Reading a nanobody interface on a cupin domain

The target is a Cupin 2 conserved barrel domain protein from Synergistales: MIRKFHDMTPVRRENLQGGDGGSWNRYAIAPHDDLDGSHFRMIGTIRLDPGASVGEHEHLTNEELYVIMEGEGLYTEDGVEHKVSPGDMLVLQRGHSHSIRNVGKGHLTFLAVIVD

The starting binder is a nanobody of 119 residues: EVQLVESGGGLVQPGGSLTLSCAASGFTFSDFDFAWYRQAPGKKRELVAGINTRGRIAYMDSVKGRFTISRDNAKNSVYLQMNSLRAEDTAVYYCAAQLDGLVGNLLYWGQGTLVTVSS

Here is the predicted structure of the unmutated complex.
């Protein structure tokens, strides 16, 4: 499957995972898409507005990868804060919780991948 | 009001079996992922088993082959069948639920049910 950038219509999301502010999300595999036999649950980019966040949440049945593409973030994993910047790869395994906040002046953009 | 009510905990001999149940109310059950967590005294809460809205299942390594998670959408219930129980399985077991099929915005917890595995 190939999803070209211009074919991924931006979706506005507010208060993602109970966080602050909003984002523009582009999905190659959107939430609730059903790809028979695939272990991918979601593949997309999240572009957080300044000061916005993805709220703290736990992964019950899946794992999540973030790859920071642009901007400056504060990533919290199991209550421990980490500054993150472009190129950083953030892996959360099942049974752990995380959040991320845009602490820069511009947008914070990261690839997000959820795997069963 | 969202409620998760666990039951089925108790005292059992090593090698025994228990079935835990989690009755859910206050939300559309079929839209939620569910999991069982456990917490032993002095230890961090740990994921035991999870089941998503599509029926995909994950287990922690130490329970694979011994524990089975299932869900019954008609009864709004989640189950954990625990076989070949060991002393290290002693813990308070919690049912948890997440809205939004992938990674929920909200994580709900039950009150817990105690499982004691002892001679």
């Amino acid at each position: 499957m190939i999803r070209k950038f211009h074919d991924m219509t931006p979706v506005r999301r507010e208060n993602l995972q109970g966080g602050d502010g909003g984002s523009w999300n582009r999905y190659a595999i959107a939430p609730h898409d059903d790809l028979d036999g695939s272990h991918f649950r979601m593949i997309g980019t999240i572009r957080l507005d300044p000061g916005a966040s993805v709220g703290e949440h736990e992964h019950l049945t899946n794992e999540e990868l973030y790859v920071i593409m642009e901007g400056e973030g504060l990533y919290t994993e199991d209550g421990v804060e980490h500054k993150v910047s472009p190129g950083d790869m953030l892996v959360l395994q099942r049974g752990h919780s995380h959040s991320i906040r845009n602490v820069g002046k511009g947008h914070l953009t990261f690839l997000a991948v959820i795997v069963d | 009001e969202v409620q998760l009510v666990e039951s089925g905990g108790g005292l059992v001999q090593p090698g025994g079996s228990l079935t835990l149940s989690c009755a859910a109310s206050g939300f559309t059950f079929s839209d939620f992922d569910f999991a069982w967590y456990r917490q032993a005294p002095g230890k961090k809460r740990e994921l035991v088993a999870g089941i998503n809205t599509r029926g995909r299942i994950a287990y922690m390594d130490s329970v694979k082959g011994r524990f089975t998670i299932s869900r019954d959408n008609a009864k709004n219930s989640v189950y954990l069948q625990m076989n070949s129980l060991r002393a290290e399985d002693t813990a308070v077991y919690y049912c948890a639920a997440q809205l939004d099929g992938l990674v929920g915005n909200l994580l709900y917890w039950g009150q817990g049910t105690l499982v004691t595995v002892s001679s």

At the site, the target's loop residue Leu60 lies against the binder's Ala35, Tyr37, Gln98 and Leu107. The binder's CDR2 faces target Arg41, Arg94 and Asp116, while its CDR3 reaches target Gln17. Residues are numbered sequentially along each chain, not by an antibody scheme.

All structures and outcomes here are computed predictions, not measurements. Each variant is built on the best design so far, the incumbent, and compared with it.

How would tyrosine in place of Gly101 change the binder's engagement with the target? Predicted engagement stays about the same. This CDR3 glycine has no steady contact, whereas tyrosine meets target Gln17 and Ile114, with a backbone hydrogen bond to Gln17. The added contacts bring no clear benefit, so glycine stays.

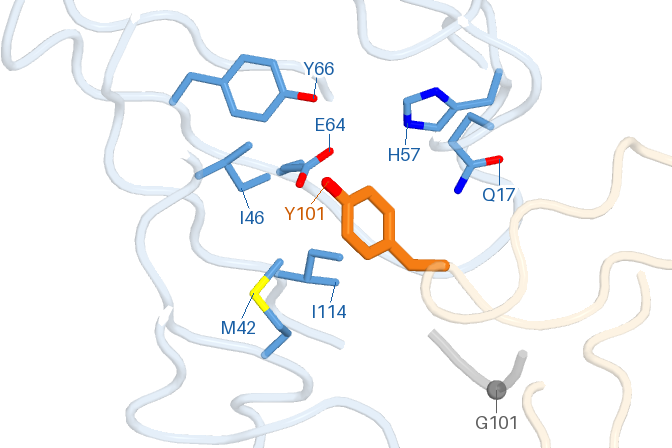
Tyrosine (orange) replaces Gly101 (gray) near target Gln17 and Ile114 (blue), with the old binder laid onto the new pose. Here and below, any dashes link polar atoms that lie close in one sampled model; only those that persist from model to model count as bonds in the text.

Is aspartate in place of Asn105 worth synthesizing for tighter binding? No, it is predicted to bind worse. In CDR3, asparagine hydrogen-bonds to the backbone of target Gln17. Aspartate lacks the amide donor and adds a negative charge, which may be unwelcome here, but the variant cannot be placed reliably on the target, so the cause is uncertain.

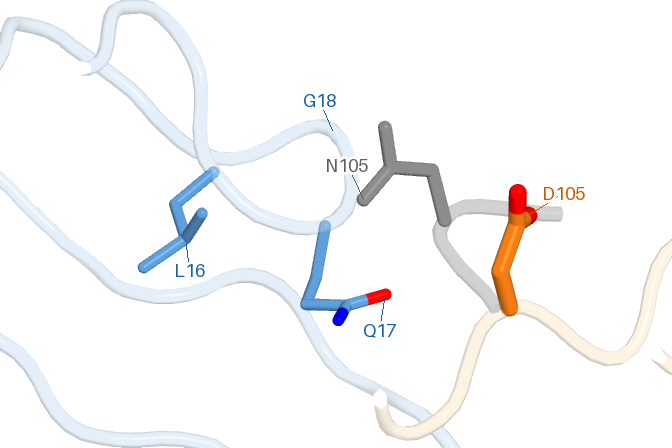
Aspartate replaces Asn105, shown with target Leu16, Gln17 and Gly18.

Do serine in place of Asp33 and leucine in place of Ala97 make a stronger binder than the incumbent? No, the prediction is weaker. Asp33 in CDR1 only grazes target Arg41, Leu60 and Thr61, and Ala97 in CDR3 grazes Leu60. The variant has no dependable bound structure, and neither replacement can be blamed alone.

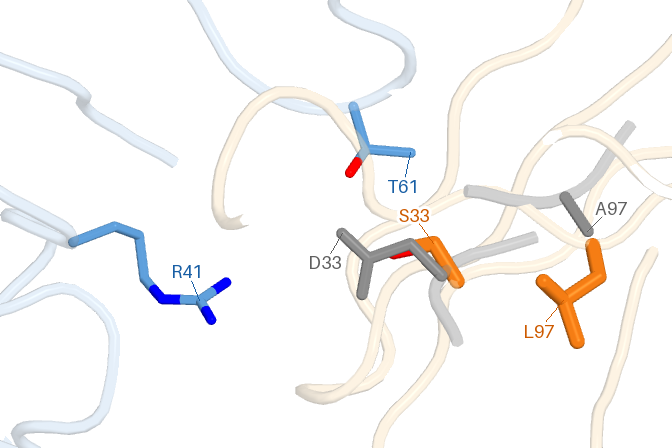
Serine replaces Asp33 and leucine replaces Ala97, shown with target Arg41 and Thr61.

Does arginine in place of Leu99 compromise binding? No, it is a predicted improvement and becomes the incumbent. This CDR3 leucine has no consistent target contact, and arginine only brushes target His32. The contacts explain little, though a charged side chain may suit a position at the interface's edge better than a greasy one.

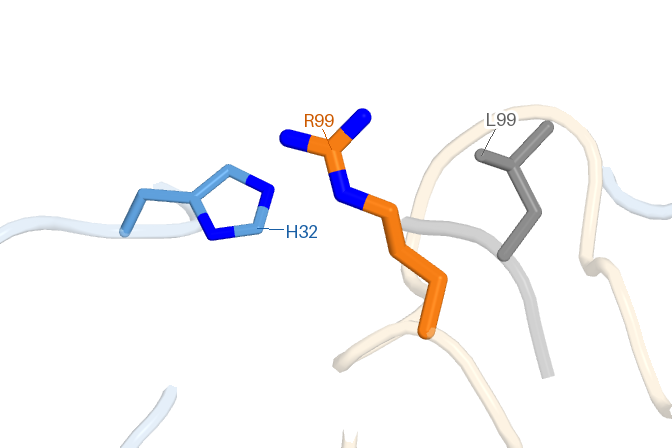
Arginine replaces Leu99 near target His32.

What does histidine in place of Ala58 do to engagement? It greatly strengthens predicted engagement and is carried forward. Both residues rest against target Arg94 from CDR2. The partner is unchanged, so a plausible reading is that histidine's ring fits against the long arginine side chain better than alanine's methyl group can.

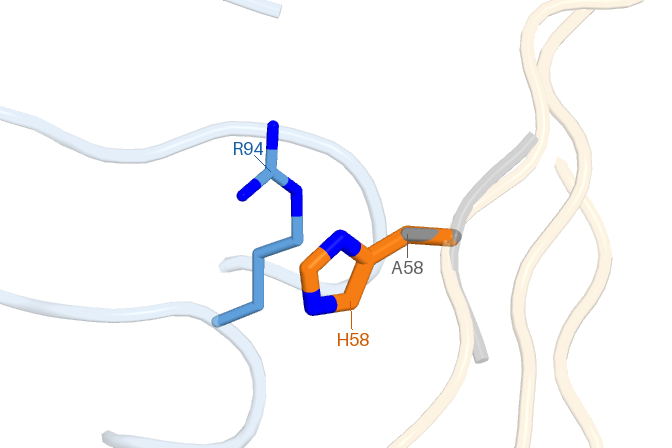
Histidine replaces Ala58 beside target Arg94.

Would glutamate in place of Ala35 be worth making? No, its computed binding is far worse. This CDR1 alanine sits against target Leu60, and the variant yields no trustworthy placement. A longer, charged side chain probably crowds the hydrophobic contact and has to shed water to fit there.

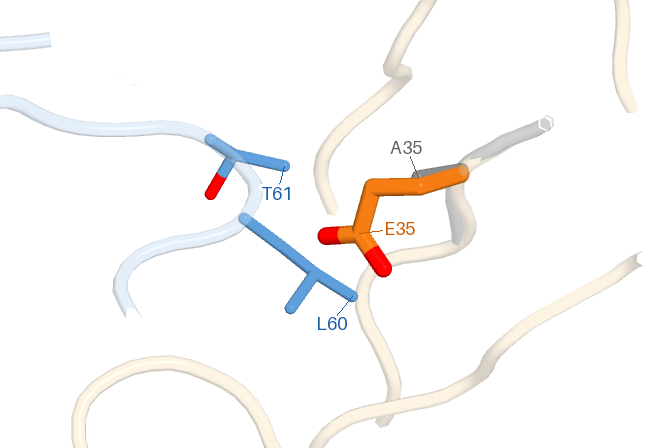
Glutamate replaces Ala35 near target Leu60 and Thr61, with the variant laid onto the earlier design's pose.

Is the binder stronger with glycine in place of Asn105? No, it is predicted to be about equivalent, and asparagine stays. In the incumbent, asparagine lies against target Gln17 and His57. In the variant, binder Gly105 and Gly104 make backbone hydrogen bonds to Gln17. The amide thus appears dispensable, suggesting that aspartate's earlier trouble comes from its charge.

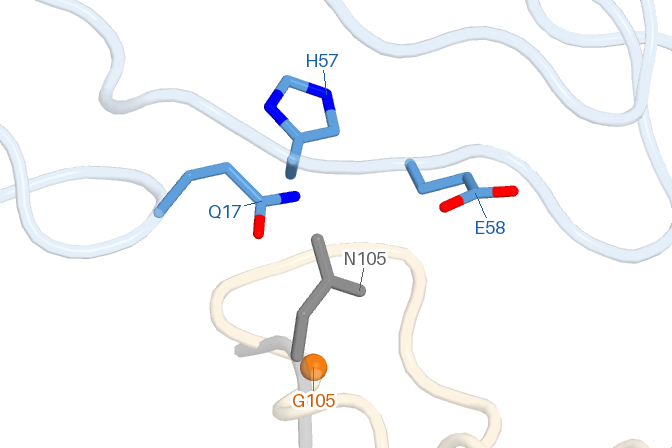
Glycine replaces Asn105 near target Gln17, His57 and Glu58.

Does tyrosine in place of Asp33 compromise binding? Yes, the predicted loss is large. In the incumbent, aspartate now touches target Thr61 and hydrogen-bonds to it. A bulky neutral ring may be unable to reproduce that arrangement, although the variant's placement is too uncertain to show why.

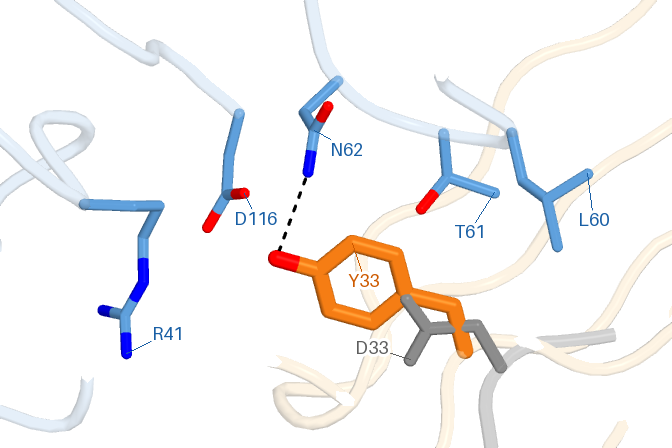
Tyrosine replaces Asp33, shown with target Arg41, Leu60 and Thr61.

How would proline in place of Gly50, together with phenylalanine in place of Gln98, change engagement? The pair sharply weakens modelled engagement. In CDR2, proline meets target Leu60 and Thr61, where glycine only skims Thr61. In CDR3, phenylalanine keeps the Leu60 contact but loses glutamine's hydrogen bond to the backbone of target Glu58. The binder also shifts, and despite some new contacts, its Asp33 parts from target Thr61 and its Ala35 from target Leu60. Either replacement, or both, could be responsible.

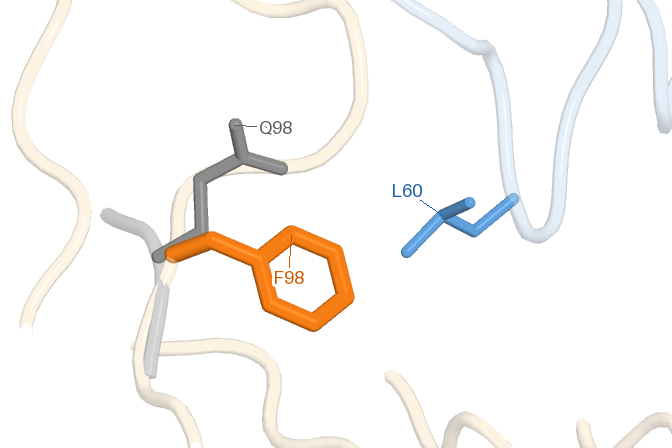
Phenylalanine replaces Gln98 beside target Leu60, with the old binder laid onto the new pose.

Is a variant with asparagine in place of Gln98 and glutamine in place of Leu102 worth synthesizing? No, it is expected to bind worse. Asparagine, one carbon shorter, loses the hydrogen bond to target Glu58 and hardly reaches Leu60. Further along CDR3, leucine's contacts with target Pro31, Arg41 and Ile114 give way to a glancing contact with Gln17. Both changes may contribute.

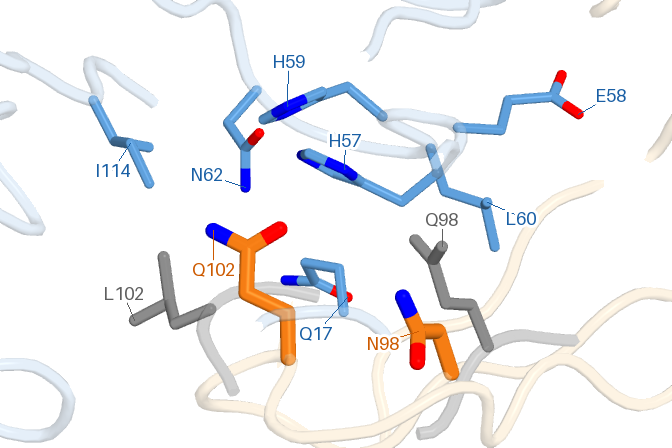
Asparagine replaces Gln98 and glutamine replaces Leu102 near target Gln17, Glu58, Leu60 and Ile114.

Do asparagine in place of Asp100 and arginine in place of Gly104 give a stronger binder? Yes, this CDR3 pair is predicted to be stronger, and both join the incumbent. Position 100 gives up its hydrogen bond to target His32, while arginine lies along target Gln17 and Gly18, a loop that glycine scarcely reaches. Binder Leu102 also moves onto target His32, and binder Val103 onto target Leu16. A better overall fit of CDR3 may explain the gain, but neither replacement can take sole credit.

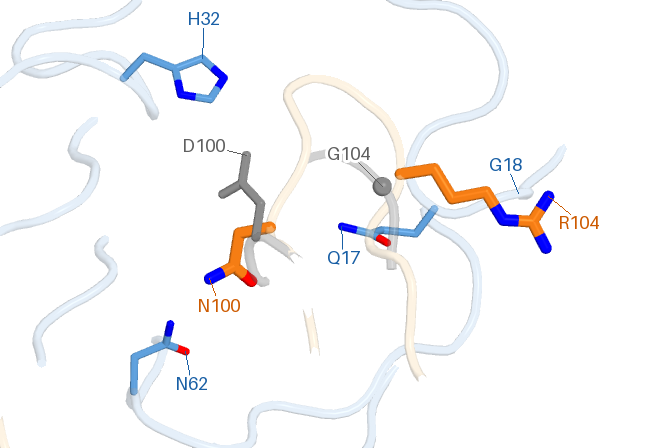
Asparagine replaces Asp100 and arginine replaces Gly104 near target Gln17, Gly18, His32 and Asn62.

Does methionine in place of Arg104 compromise binding? No, the prediction roughly matches the incumbent, which keeps its arginine. Methionine holds the contact with target Gln17, though not Gly18. A long side chain seems to serve here with or without a positive charge.

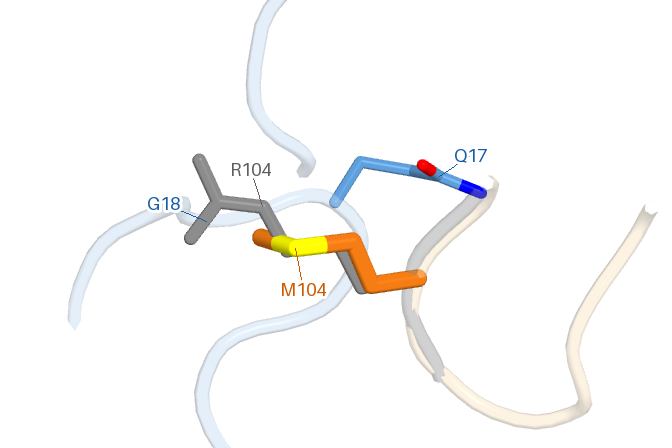
Methionine replaces Arg104 beside target Gln17 and Gly18.

How does engagement respond to tyrosines in place of both Ala97 and Leu102? It is predicted to weaken. Tyr97 has as little contact with target Leu60 as alanine does, while Tyr102 keeps target His32 and adds Pro31. These contacts do not explain the loss, and the two replacements cannot be judged separately.

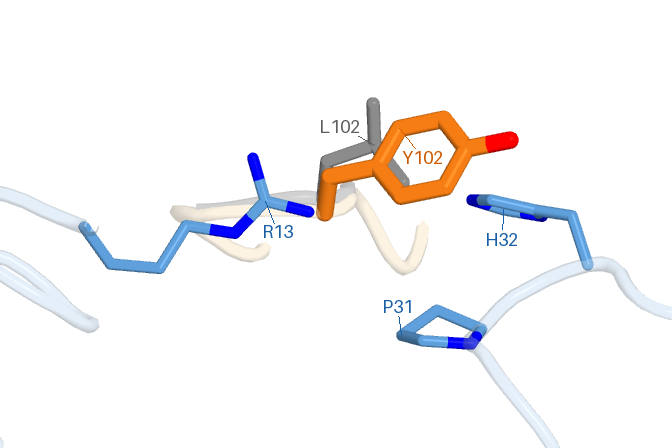
Tyrosine replaces Leu102 near target Arg13, Pro31 and His32.

Is tyrosine in place of His58 worth making for tighter binding? No, computed binding is worse. Tyrosine still meets target Arg94, and binder Gln98 even gains a hydrogen bond to the backbone of target Leu60. Since histidine outranks both alanine and tyrosine, its intermediate size or its ring nitrogens may matter.

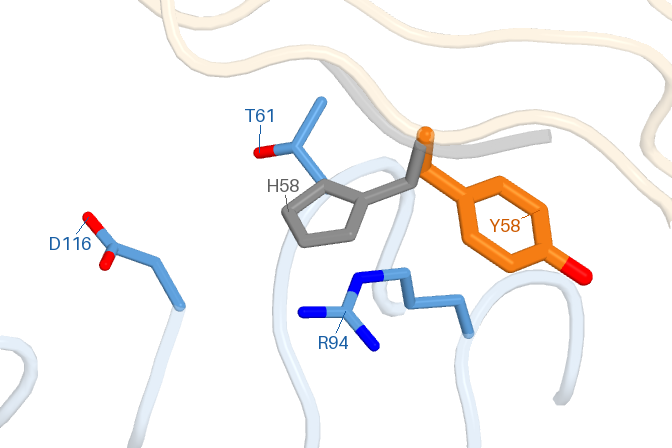
Tyrosine replaces His58 near target Thr61, Arg94 and Asp116.

Does arginine in place of Gln98 make a stronger binder? No, it is predicted to be far weaker. Arginine preserves both the hydrogen bond to target Glu58 and the contact with Leu60, but binder Tyr37 loses target Gly95 and binder Leu102 loses target His32. The extra length and charge may disturb the surrounding fit.

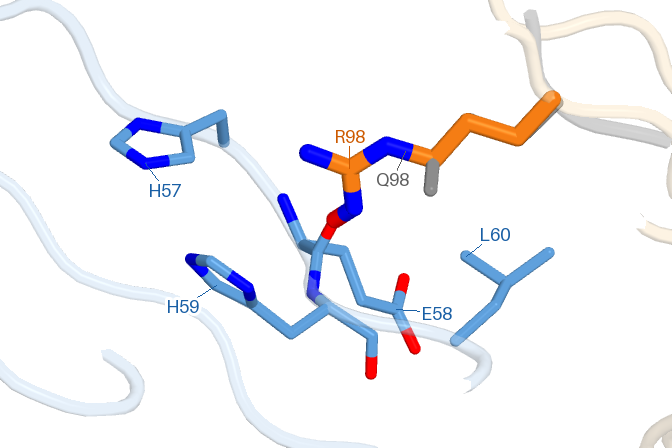
Arginine replaces Gln98 near target His57, Glu58, His59 and Leu60.

Does threonine in place of Asp33 compromise binding? Yes, predicted binding falls steeply. Threonine still touches and hydrogen-bonds to target Thr61. Elsewhere, binder Arg56 loses its salt bridge with target Asp116, and binder Asn52 and Arg104 lose contact with target Thr61 and Gly18, respectively. Taken with the tyrosine result, this suggests that aspartate's shape or charge matters beyond the hydrogen bond.

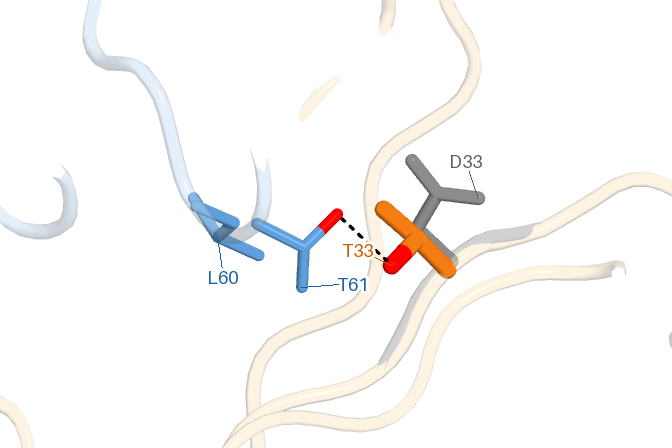
Threonine replaces Asp33 beside target Leu60 and Thr61.

The best design of the series carries His58, Arg99, Asn100 and Arg104. Its predicted binding is far better than the start's, and its interface is modelled with confidence.

Its sequence is: EVQLVESGGGLVQPGGSLTLSCAASGFTFSDFDFAWYRQAPGKKRELVAGINTRGRIHYMDSVKGRFTISRDNAKNSVYLQMNSLRAEDTAVYYCAAQRNGLVRNLLYWGQGTLVTVSS

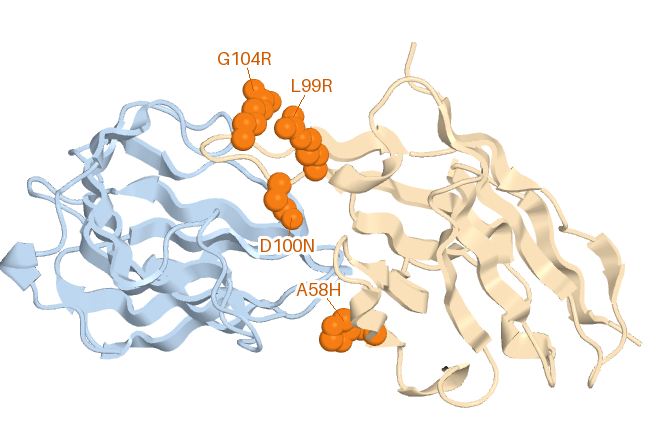
The final complex shows the target in pale blue and the binder in pale orange, with side chains that differ from the start as orange spheres.

The predictions favor a binder that surrounds target Leu60 with a small Ala35, an aromatic Tyr37, a hydrophobic Leu107 and a neutral Gln98 long enough to reach the backbone of target Glu58. They also favor aspartate at 33 against target Thr61 and histidine at 58 against target Arg94. Binder Arg54 and Arg56 form salt bridges with target Asp116, although they, like Tyr37 and Leu107, are never varied.

In CDR3, the predictions favor arginine at 99 and the pairing of Asn100 with a long side chain at 104 against target Gln17, while tolerating tyrosine at 101 or glycine at 105. They argue against acidic residues at 35 and 105, tyrosine at 33 or 58, threonine at 33 and arginine at 98, even where the replacement keeps the original residue's contacts.